# Fitting a minibinder to a mixed polar and nonpolar site on TatC

This site on preprotein translocase subunit TatC posed two chemical demands at once. Its helices presented phenylalanine, methionine and aliphatic side chains that needed a nonpolar partner, while nearby arginines and exposed loop backbone needed polar partners to replace displaced water.

The target sequence, possibly a single domain of the protein: MNATPPVLPVASPELCTEQEVTRLVHDFYARVRGEERLGPVFEAHVHDWPEHLAQLVDFWSAMLRGTRRFKGSPMSKHMAIQLDKDLFDRWLVLFRITTAECNNPPMQELANDVAARIGDTFWKRYQMLRWPQVGLPVLGMPAKD

The starting 80-residue minibinder: SEEERIERFVFSKIRKLEEYFEEKEEEDEDEEGAEELRAALALFLIYYAMAESLYLNSGYSAEEVEDILEDAYDYIVSNN

Predicted starting complex, target first:
């Protein structure tokens, strides 16, 4: 029999509690705000930390517990934060430290996978916009007929 | 497929953002138009990655994803 690849934990109310999600988000962004390079960037762009954190709790509750509160309505300017690749990699390091502190391995595994996939997907797509000549389709570029 | 539907919706909004900032730059409101477009696209792409994860992992419908992305687009344009 061929080995089946490991399966990630599935989002559910049994995976973690809302308190665990809230703690994860609040502890993580407290760590980000205290970090030498990330802190100043986030403080310059986030004007309403309670609102910012509440939106992120809703997002992570959806990803980890399957709730549907996250609707994407009104977004603060924090989402326009410009992180280069090095700063984003540092952000991920801090995130992984924080998920490990939750002492909930299924939650840690799923959260880390989601964060890594979001970052990888964003960076790949953002790089395409900066360097359209890398052989990928650029919006509106025709194939020669 | 619904994934292709979402992708076409996203590309449509990206083209609209490009057109919006091109028109703004031609009006000489701000010579920083290229940097503003880049920031707007980065923000929209973050929302795209998040909305895609909601679709794939949390059972959000294509319509719910498109609503999130439409709100992101509207926010970006309203603040620029």
């Amino acid at each position: 029999m061929n080995a089946t690849p490991p399966v990630l934990p599935v989002a559910s109310p049994e995976l973690c509690t809302e308190q665990e999600v809230t703690r994860l988000v609040h502890d993580f962004y407290a760590r980000v705000r205290g970090e030498e390079r990330l802190g100043p960037v986030f403080e310059a762009h986030v004007h309403d930390w309670p609102e910012h954190l509440a939106q992120l709790v809703d997002f992570w509750s959806a990803m980890l517990r399957g709730t549907r509160r996250f609707k994407g309505s009104p977004m603060s300017k924090h989402m326009a934060i410009q992180l280069d690749k090095d700063l984003f990699d540092r952000w991920l390091v801090l995130f992984r430290i924080t998920t490990a502190e939750c002492n909930n391995p299924p939650m840690q595994e799923l959260a880390n996978d989601v964060a890594a996939r979001i970052g990888d997907t964003f960076w790949k797509r953002y790089q395409m916009l900066r360097w359209p000549q890398v052989g990928l389709p650029v919006l509106g570029m025709p194939a020669k007929d | 497929s619904e994934e292709e539907r979402i992708e076409r919706f996203v590309f449509s909004k990206i083209r609209k953002l490009e057109e919006y900032f091109e028109e703004k730059e031609e009006e000489d409101e701000d010579e920083e138009g290229a940097e503003e477009l880049r920031a707007a696209l980065a923000l929209f792409l973050i929302y795209y990655a998040m909305a895609e994860s909601l679709y794939l992992n949390s059972g959000y419908s294509a319509e719910e994803v498109e609503d999130i992305l439409e709100d992101a687009y509207d926010y970006i344009v309203s603040n620029n």

The binder laid its second helix across the nonpolar patch, while the following loop and third helix met a target loop. All structures and effects on binding came from prediction, so they are plausible estimates and not measurements. Below, binder residues are spelled out in full, and three-letter names always denote the target.

## Design 1

The changes were glutamate 64 to aspartate and alanine 72 to valine, both in the third helix. The glutamate had paired with target Arg68, while the alanine had no lasting contact. Together they were predicted to improve binding, and this design became the running best. The shorter acid kept the salt bridge, valine reached Pro74, and in the shifted pose tyrosine 75 gained a hydrogen bond to the Ser76 backbone. Added packing may have helped, but neither change was tested alone.

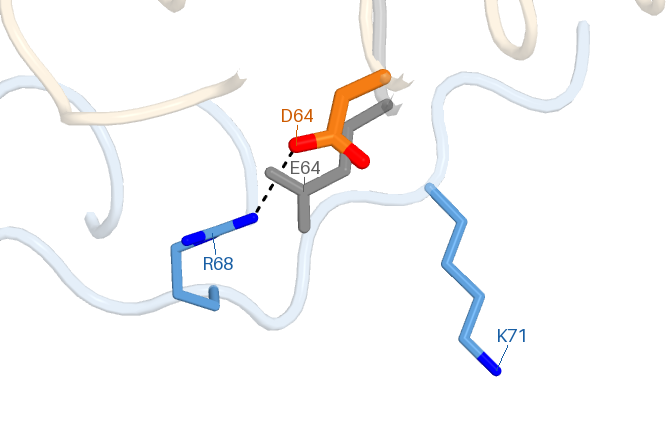
Glutamate 64 to aspartate beside target Arg68 and Lys71, with the old side chain gray, the new one orange and target residues blue. These views use one predicted model apiece and draw its polar contacts as dashes; the description keeps to bonds found in a majority of the models.

## Design 2

This design changed asparagine 57 to aspartate, tyrosine 60 to leucine and tyrosine 75 to phenylalanine. The asparagine had touched target Met63. Tyrosine 60 had hydrogen-bonded to the backbone of Phe70, and tyrosine 75 to that of Ser76 and Lys77. It was a far poorer predicted binder, with no reliable placement. Lost hydroxyls or a charge beside Met63 could have been responsible.

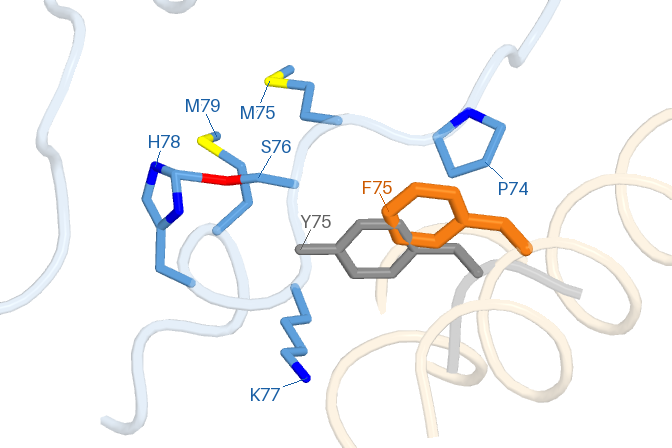
Tyrosine 75 to phenylalanine beside target Pro74 through Met79.

## Design 3

Isoleucine 46 to leucine altered a contact with target Phe122, and isoleucine 68 to phenylalanine one with Phe70 and Gly72. The pair was expected to reduce affinity. Both kept their partners and the ring added Lys71, but the binder moved and arginine 38 left Tyr126. The new shapes perhaps fitted less well.

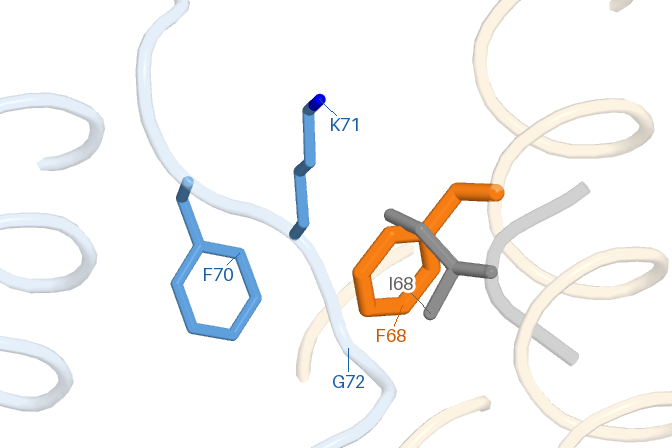
Isoleucine 68 to phenylalanine with target Phe70, Lys71 and Gly72.

## Design 4

Isoleucine 46 to leucine and isoleucine 68 to phenylalanine returned, joined by arginine 38 to glutamate. The arginine had rested on target Tyr126. Predicted binding fell far below the running best. The glutamate hydrogen-bonded to Tyr126 and paired with Arg130, yet it alone distinguished this design from the milder loss of design 3. Its new bonds apparently failed to offset tyrosine 75 slipping off Ser76 and Lys77.

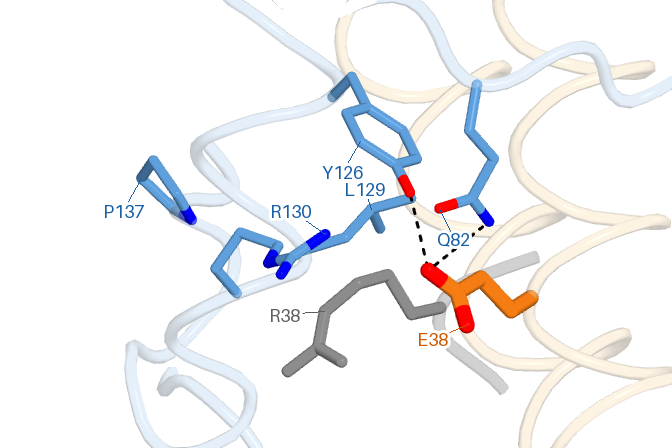
Arginine 38 to glutamate near target Tyr126, Leu129 and Arg130.

## Design 5

The changes were glutamate 22 to glutamine, arginine 38 to asparagine and alanine 40 to glutamate. Only the arginine had a firm contact, with target Tyr126, although the alanine grazed Met79. The set was predicted to impair binding. None of the replacements held the target, and alanine 42 also lost Tyr126, suggesting a cost to uncovering that ring.

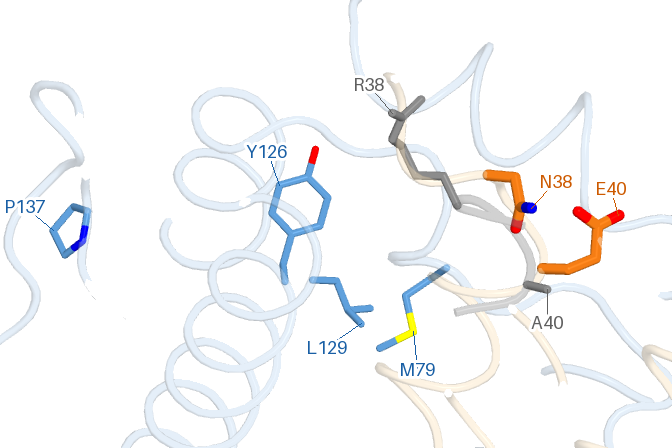
Arginine 38 to asparagine and alanine 40 to glutamate near target Met79 and Tyr126.

## Design 6

Tyrosine 48 to arginine and glutamate 52 to aspartate replaced two partners of target Arg125. Serine 58 to phenylalanine replaced a loop residue hydrogen-bonded to the Ala62 backbone. Expected affinity dropped sharply, and no credible pose emerged. Charge repulsion, a shortened acid and crowding at the loop were all plausible causes.

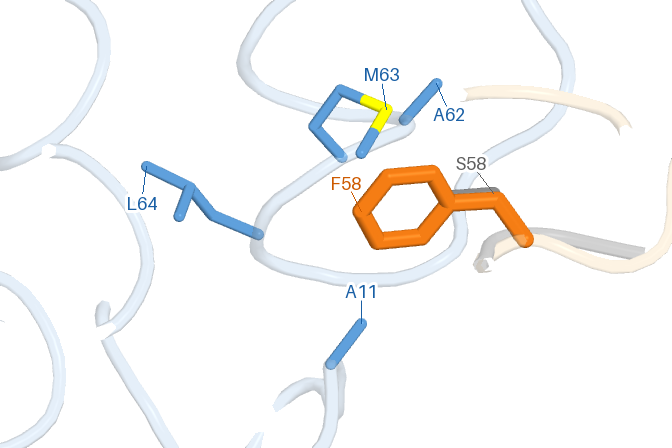
Serine 58 to phenylalanine, overlaid on the earlier pose, near target Ala62 and Met63.

## Design 7

This design combined glutamate 22 to arginine, outside the interface, with leucine 43 to aspartate and tyrosine 47 to valine, formerly against target Met79 and Gly72 respectively. Predicted binding was essentially unchanged, and the running best stood. Aspartate hydrogen-bonded to the His78 and Ala80 backbone, and valine met Met75. These gains may have balanced backbone bonds lost by tyrosines 60 and 75.

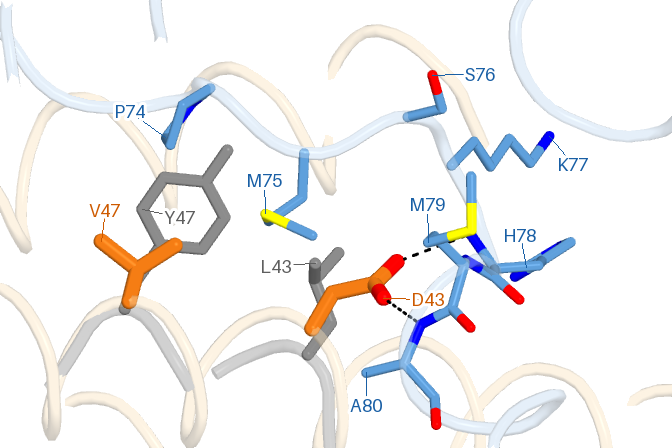
Leucine 43 to aspartate and tyrosine 47 to valine along target Pro74 through Ala80.

## Design 8

The changes were phenylalanine 21 to histidine, leucine 43 to valine and leucine 54 to tyrosine. The phenylalanine had no regular partner, leucine 43 touched target Met79, and leucine 54 nestled among Phe59, Ala62, Met63 and Phe70. This much poorer predicted binder could not be placed with confidence. Tyrosine was possibly too large and polar for that pocket.

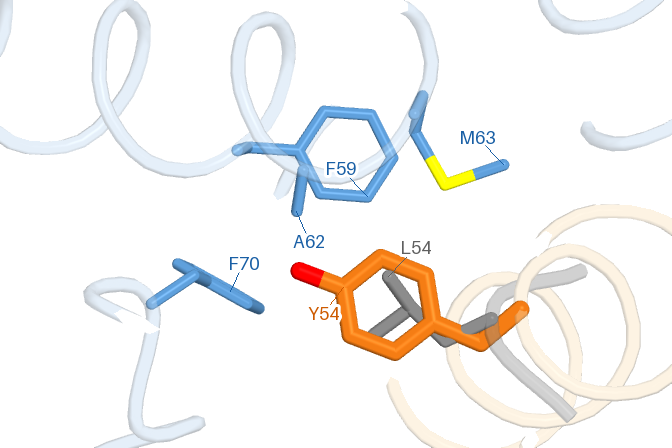
Leucine 54 to tyrosine among target Phe59, Ala62, Met63 and Phe70.

## Design 9

Glutamate 22 to arginine accompanied tyrosine 60 to leucine. Only the tyrosine had engaged the target, lying against Arg68 and bonding to the Phe70 backbone. The pair was predicted to impair binding severely, leaving no dependable pose. Since design 7 had tolerated the same arginine, loss of the tyrosine's ring and hydroxyl was the likelier cause.

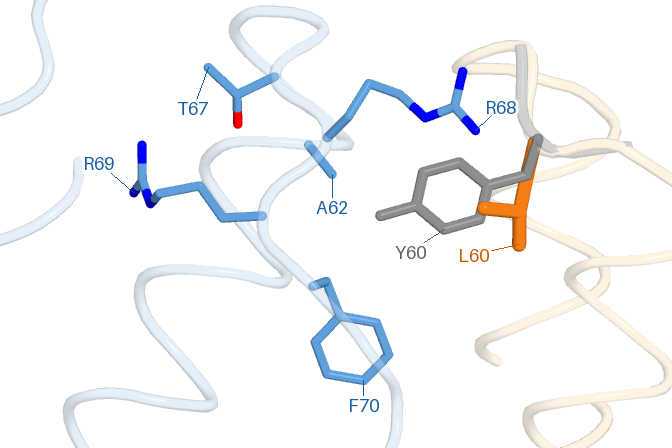
Tyrosine 60 to leucine, overlaid on the earlier pose, near target Arg68 and Phe70.

## Design 10

Leucine 43 to isoleucine altered the contact with target Met79, and serine 53 to tyrosine that with Met63 and Ile118. The result was a poorer predicted binder. Isoleucine met Lys77 and Ile81, and tyrosine added Val114 and Arg117, but leucine 45, alanine 49 and leucine 54 each lost packing. The bulky ring may have propped the helix away from the target.

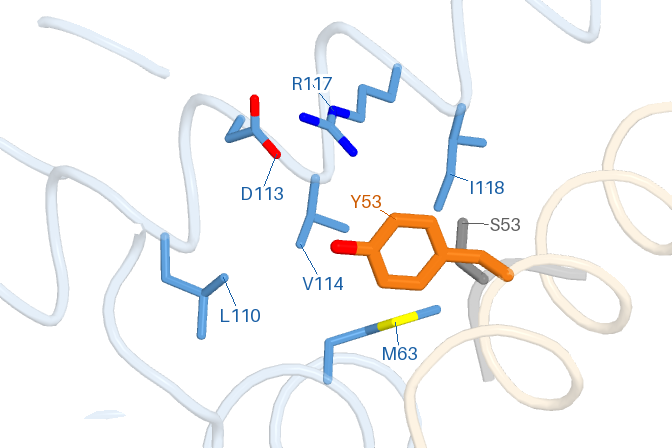
Serine 53 to tyrosine with target Met63, Val114, Arg117 and Ile118.

## Design 11

The changes were glutamate 18 to alanine, tyrosine 47 to aspartate and glycine 59 to asparagine. The originals had respectively hydrogen-bonded to target Gln133, touched Gly72 and brushed Arg68. Expected affinity stayed about level, and the changes were not kept. Aspartate bonded to Ser76, and asparagine to Gly66 and Arg68, perhaps compensating for lost contacts with Gln133 and Tyr126.

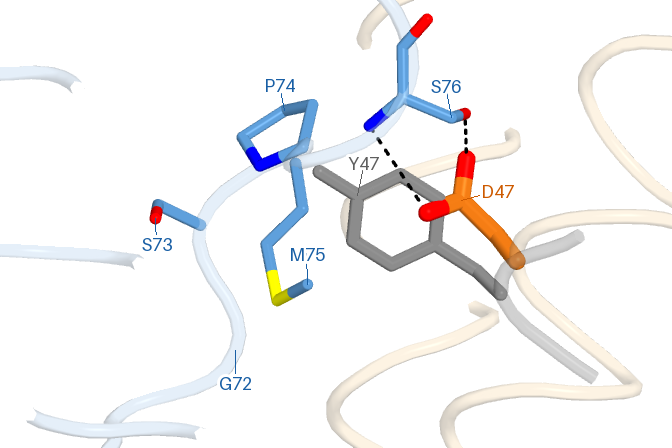
Tyrosine 47 to aspartate beside target Gly72 through Ser76.

## Design 12

This design changed glutamate 35 to threonine, isoleucine 46 to valine and serine 58 to methionine. The glutamate had no stable contact, the isoleucine lay on target Phe122, and the serine bonded to Ala62. The set was expected to reduce affinity greatly. Valine kept Phe122 and methionine touched Ala11, Ala62 and Met63, but alanine 49 left Ile118. The missing serine hydroxyl or the smaller valine may have mattered.

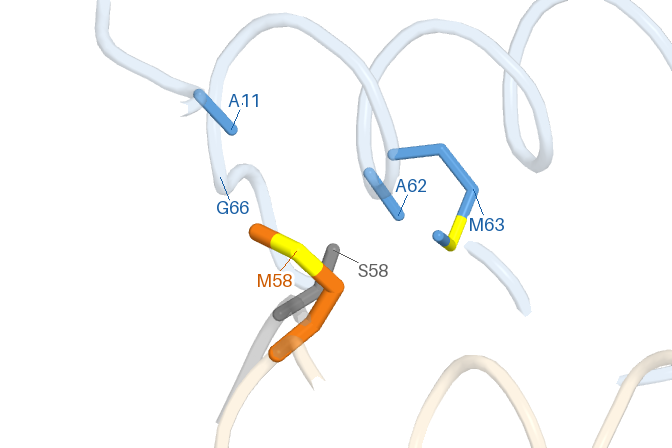
Serine 58 to methionine near target Ala11, Ala62, Met63 and Gly66.

## Design 13

Tyrosine 47 to valine, methionine 50 to lysine and tyrosine 75 to glutamate came together. The first position had touched target Gly72, the second Phe59 and Phe70, and the third Pro74, Ser76 and Lys77. Predicted binding suffered heavily. Valine lost contact, lysine kept only Phe59, and glutamate merely skimmed the loop. Placing lysine's charge against an aromatic patch was a likely cost, though not an isolated one.

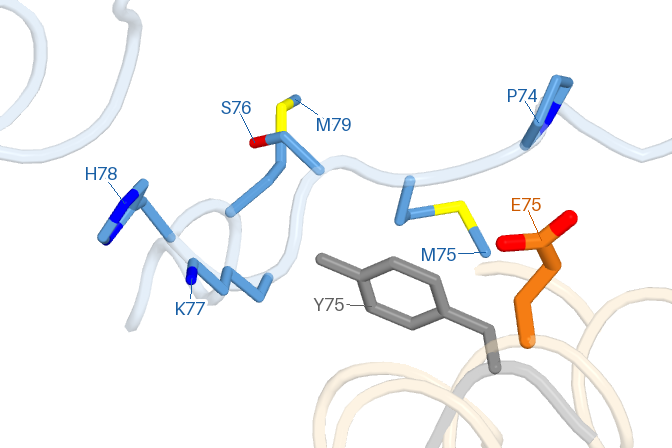
Tyrosine 75 to glutamate beside target Pro74 through Met79.

## Design 14

The changes were alanine 40 to lysine, at the fringe of target Met79, and isoleucine 46 to glutamate, against Phe122. They were predicted to impair binding. Lysine found no partner, the new glutamate stayed on Phe122, and the shifted binder lost the salt bridge from glutamate 52 to Arg125. A carboxylate probably suited the nonpolar ring poorly.

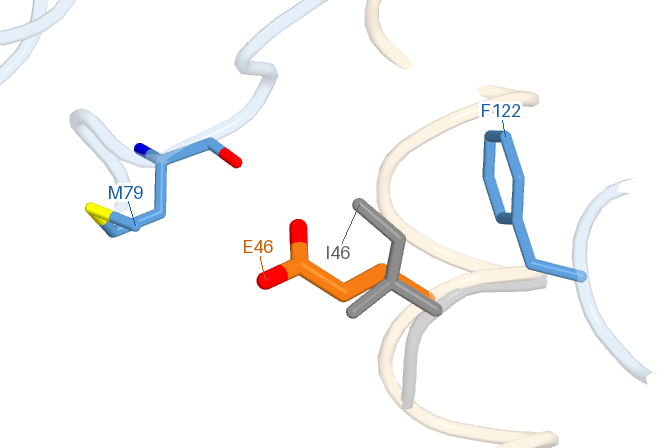
Isoleucine 46 to glutamate with target Met79 and Phe122.

## Design 15

Glutamate 22 to glutamine, off the interface, joined tyrosine 75 to asparagine, where the ring had spanned target Pro74, Ser76 and Lys77. This was a comparable predicted binder and did not displace the running best. Asparagine retained only Pro74, while methionine 50 gained Ile118. The tyrosine's backbone bonds therefore seemed dispensable.

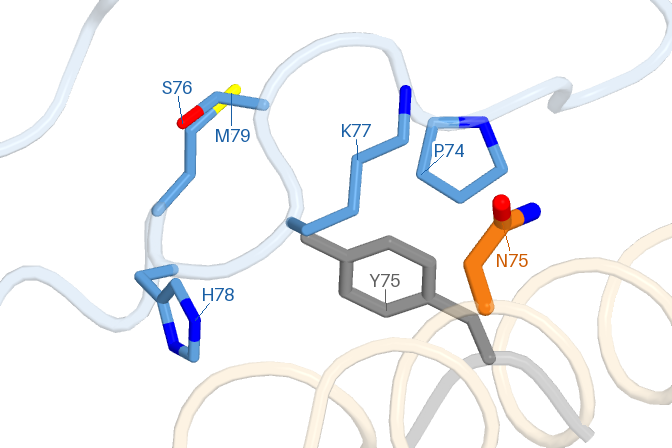
Tyrosine 75 to asparagine near target Pro74, Ser76 and Lys77.

## Design 16

The changes were glutamate 3 to proline, glycine 33 to alanine and tyrosine 75 to aspartate. Only the tyrosine had held the target, at Pro74, Ser76 and Lys77. The set was expected to enhance affinity, and this design became the running best. Aspartate touched Pro74 and methionine 50 gained Ile118, as in design 15, so contacts did not explain the gain. Proline near a helix start and alanine in place of glycine may have steadied the binder's helices.

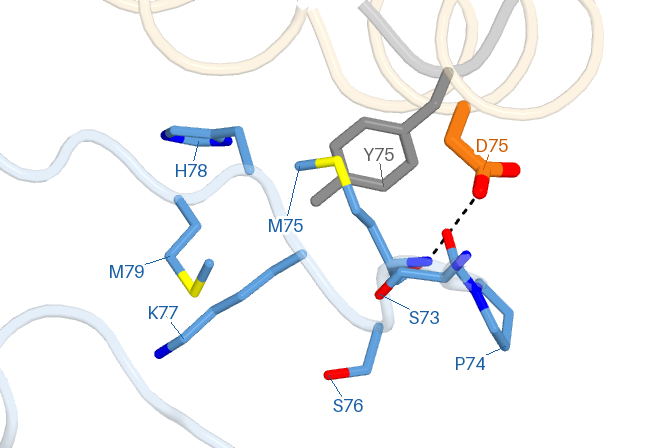
Tyrosine 75 to aspartate beside target Ser73 through Met79.

## Design 17

The new running best received phenylalanine 11 to tyrosine, alanine 42 to valine and tyrosine 48 to lysine. The phenylalanine had touched target Met141, the alanine Phe122 and Tyr126, and the tyrosine Arg125. A far poorer predicted binder resulted. Valine kept its partners, tyrosine 11 grazed Arg125, and lysine sat close to that same arginine, which exchanged glutamate 52 for glutamate 7. Repulsion between the positive charges plausibly contributed.

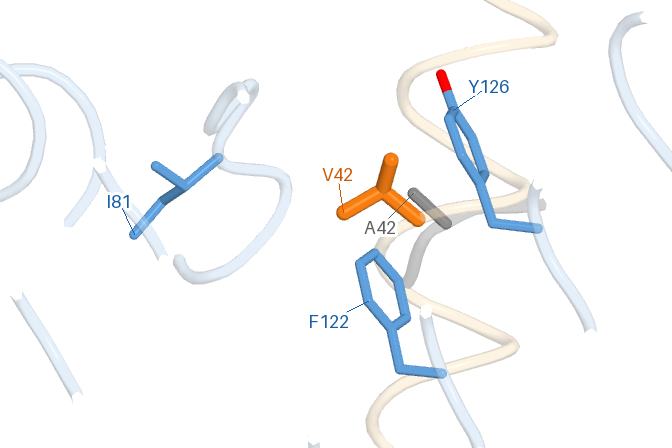
Alanine 42 to valine with target Ile81, Phe122 and Tyr126.

## Design 18

The changes were isoleucine 14 to phenylalanine, glutamate 52 to arginine and serine 58 to alanine. The isoleucine had brushed target Leu136 and Leu139, the glutamate paired with Arg125, and the serine bonded to Ala62. They were expected to reduce affinity. Phenylalanine reached Leu129, arginine skimmed Thr121 and alanine met Met63. Although glutamate 7 took over Arg125, the new contacts apparently did not repay the lost polar bonds and central packing.

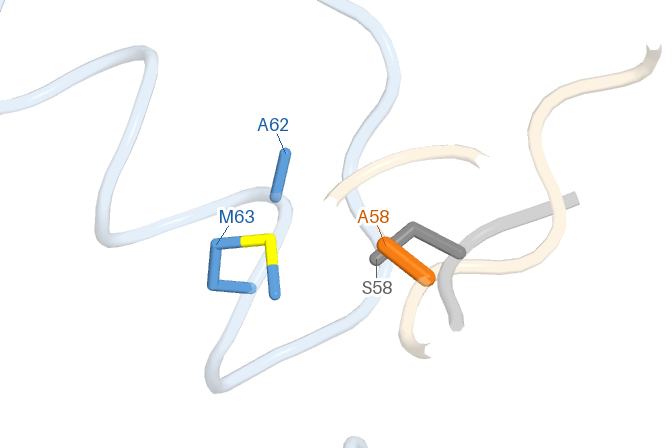
Serine 58 to alanine beside target Ala62 and Met63.

## What the predictions favored

The best overall was design 16, a far better predicted binder than the start. It carried glutamate 3 to proline, glycine 33 to alanine, glutamate 64 to aspartate, alanine 72 to valine and tyrosine 75 to aspartate.

Its sequence: SEPERIERFVFSKIRKLEEYFEEKEEEDEDEEAAEELRAALALFLIYYAMAESLYLNSGYSAEDVEDILEDVYDDIVSNN

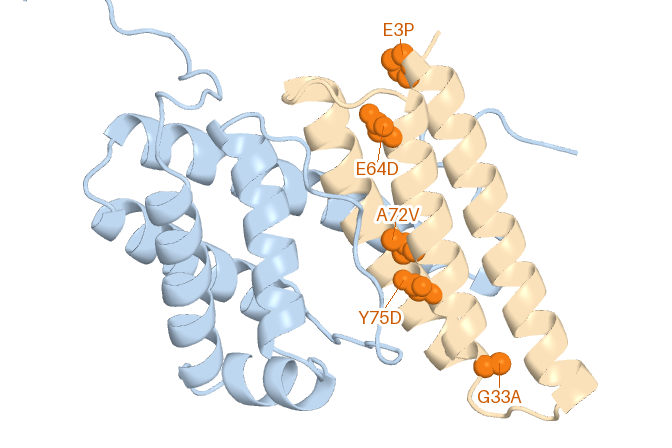
The final complex, with the target pale blue, the binder pale orange and side chains that differ from the start as orange spheres.

The predictions favored a closely fitted, nonpolar face on the second helix: leucine 45 and isoleucine 46 on target Phe122, methionine 50 and leucine 54 on Phe59 and Phe70, and small residues at binder positions 42, 49 and 53. Around this core, two target arginines each received an aromatic ring and an acid, with tyrosine 48 and glutamate 52 at Arg125, and tyrosine 60 and aspartate 64 at Arg68. Serine 58 and tyrosine 60 supplied hydrogen bonds to the target backbone, whereas binder positions 22, 47 and 75 accepted quite different side chains.

Because changes came in groups, most lessons about single positions remained inferences. The predictions argued against charge at binder positions 46 and 50, large rings at 53 and 54, positive charge facing Arg125, and replacing arginine 38, serine 58 or tyrosine 60. Extra contacts seldom improved predicted binding when they displaced existing ones.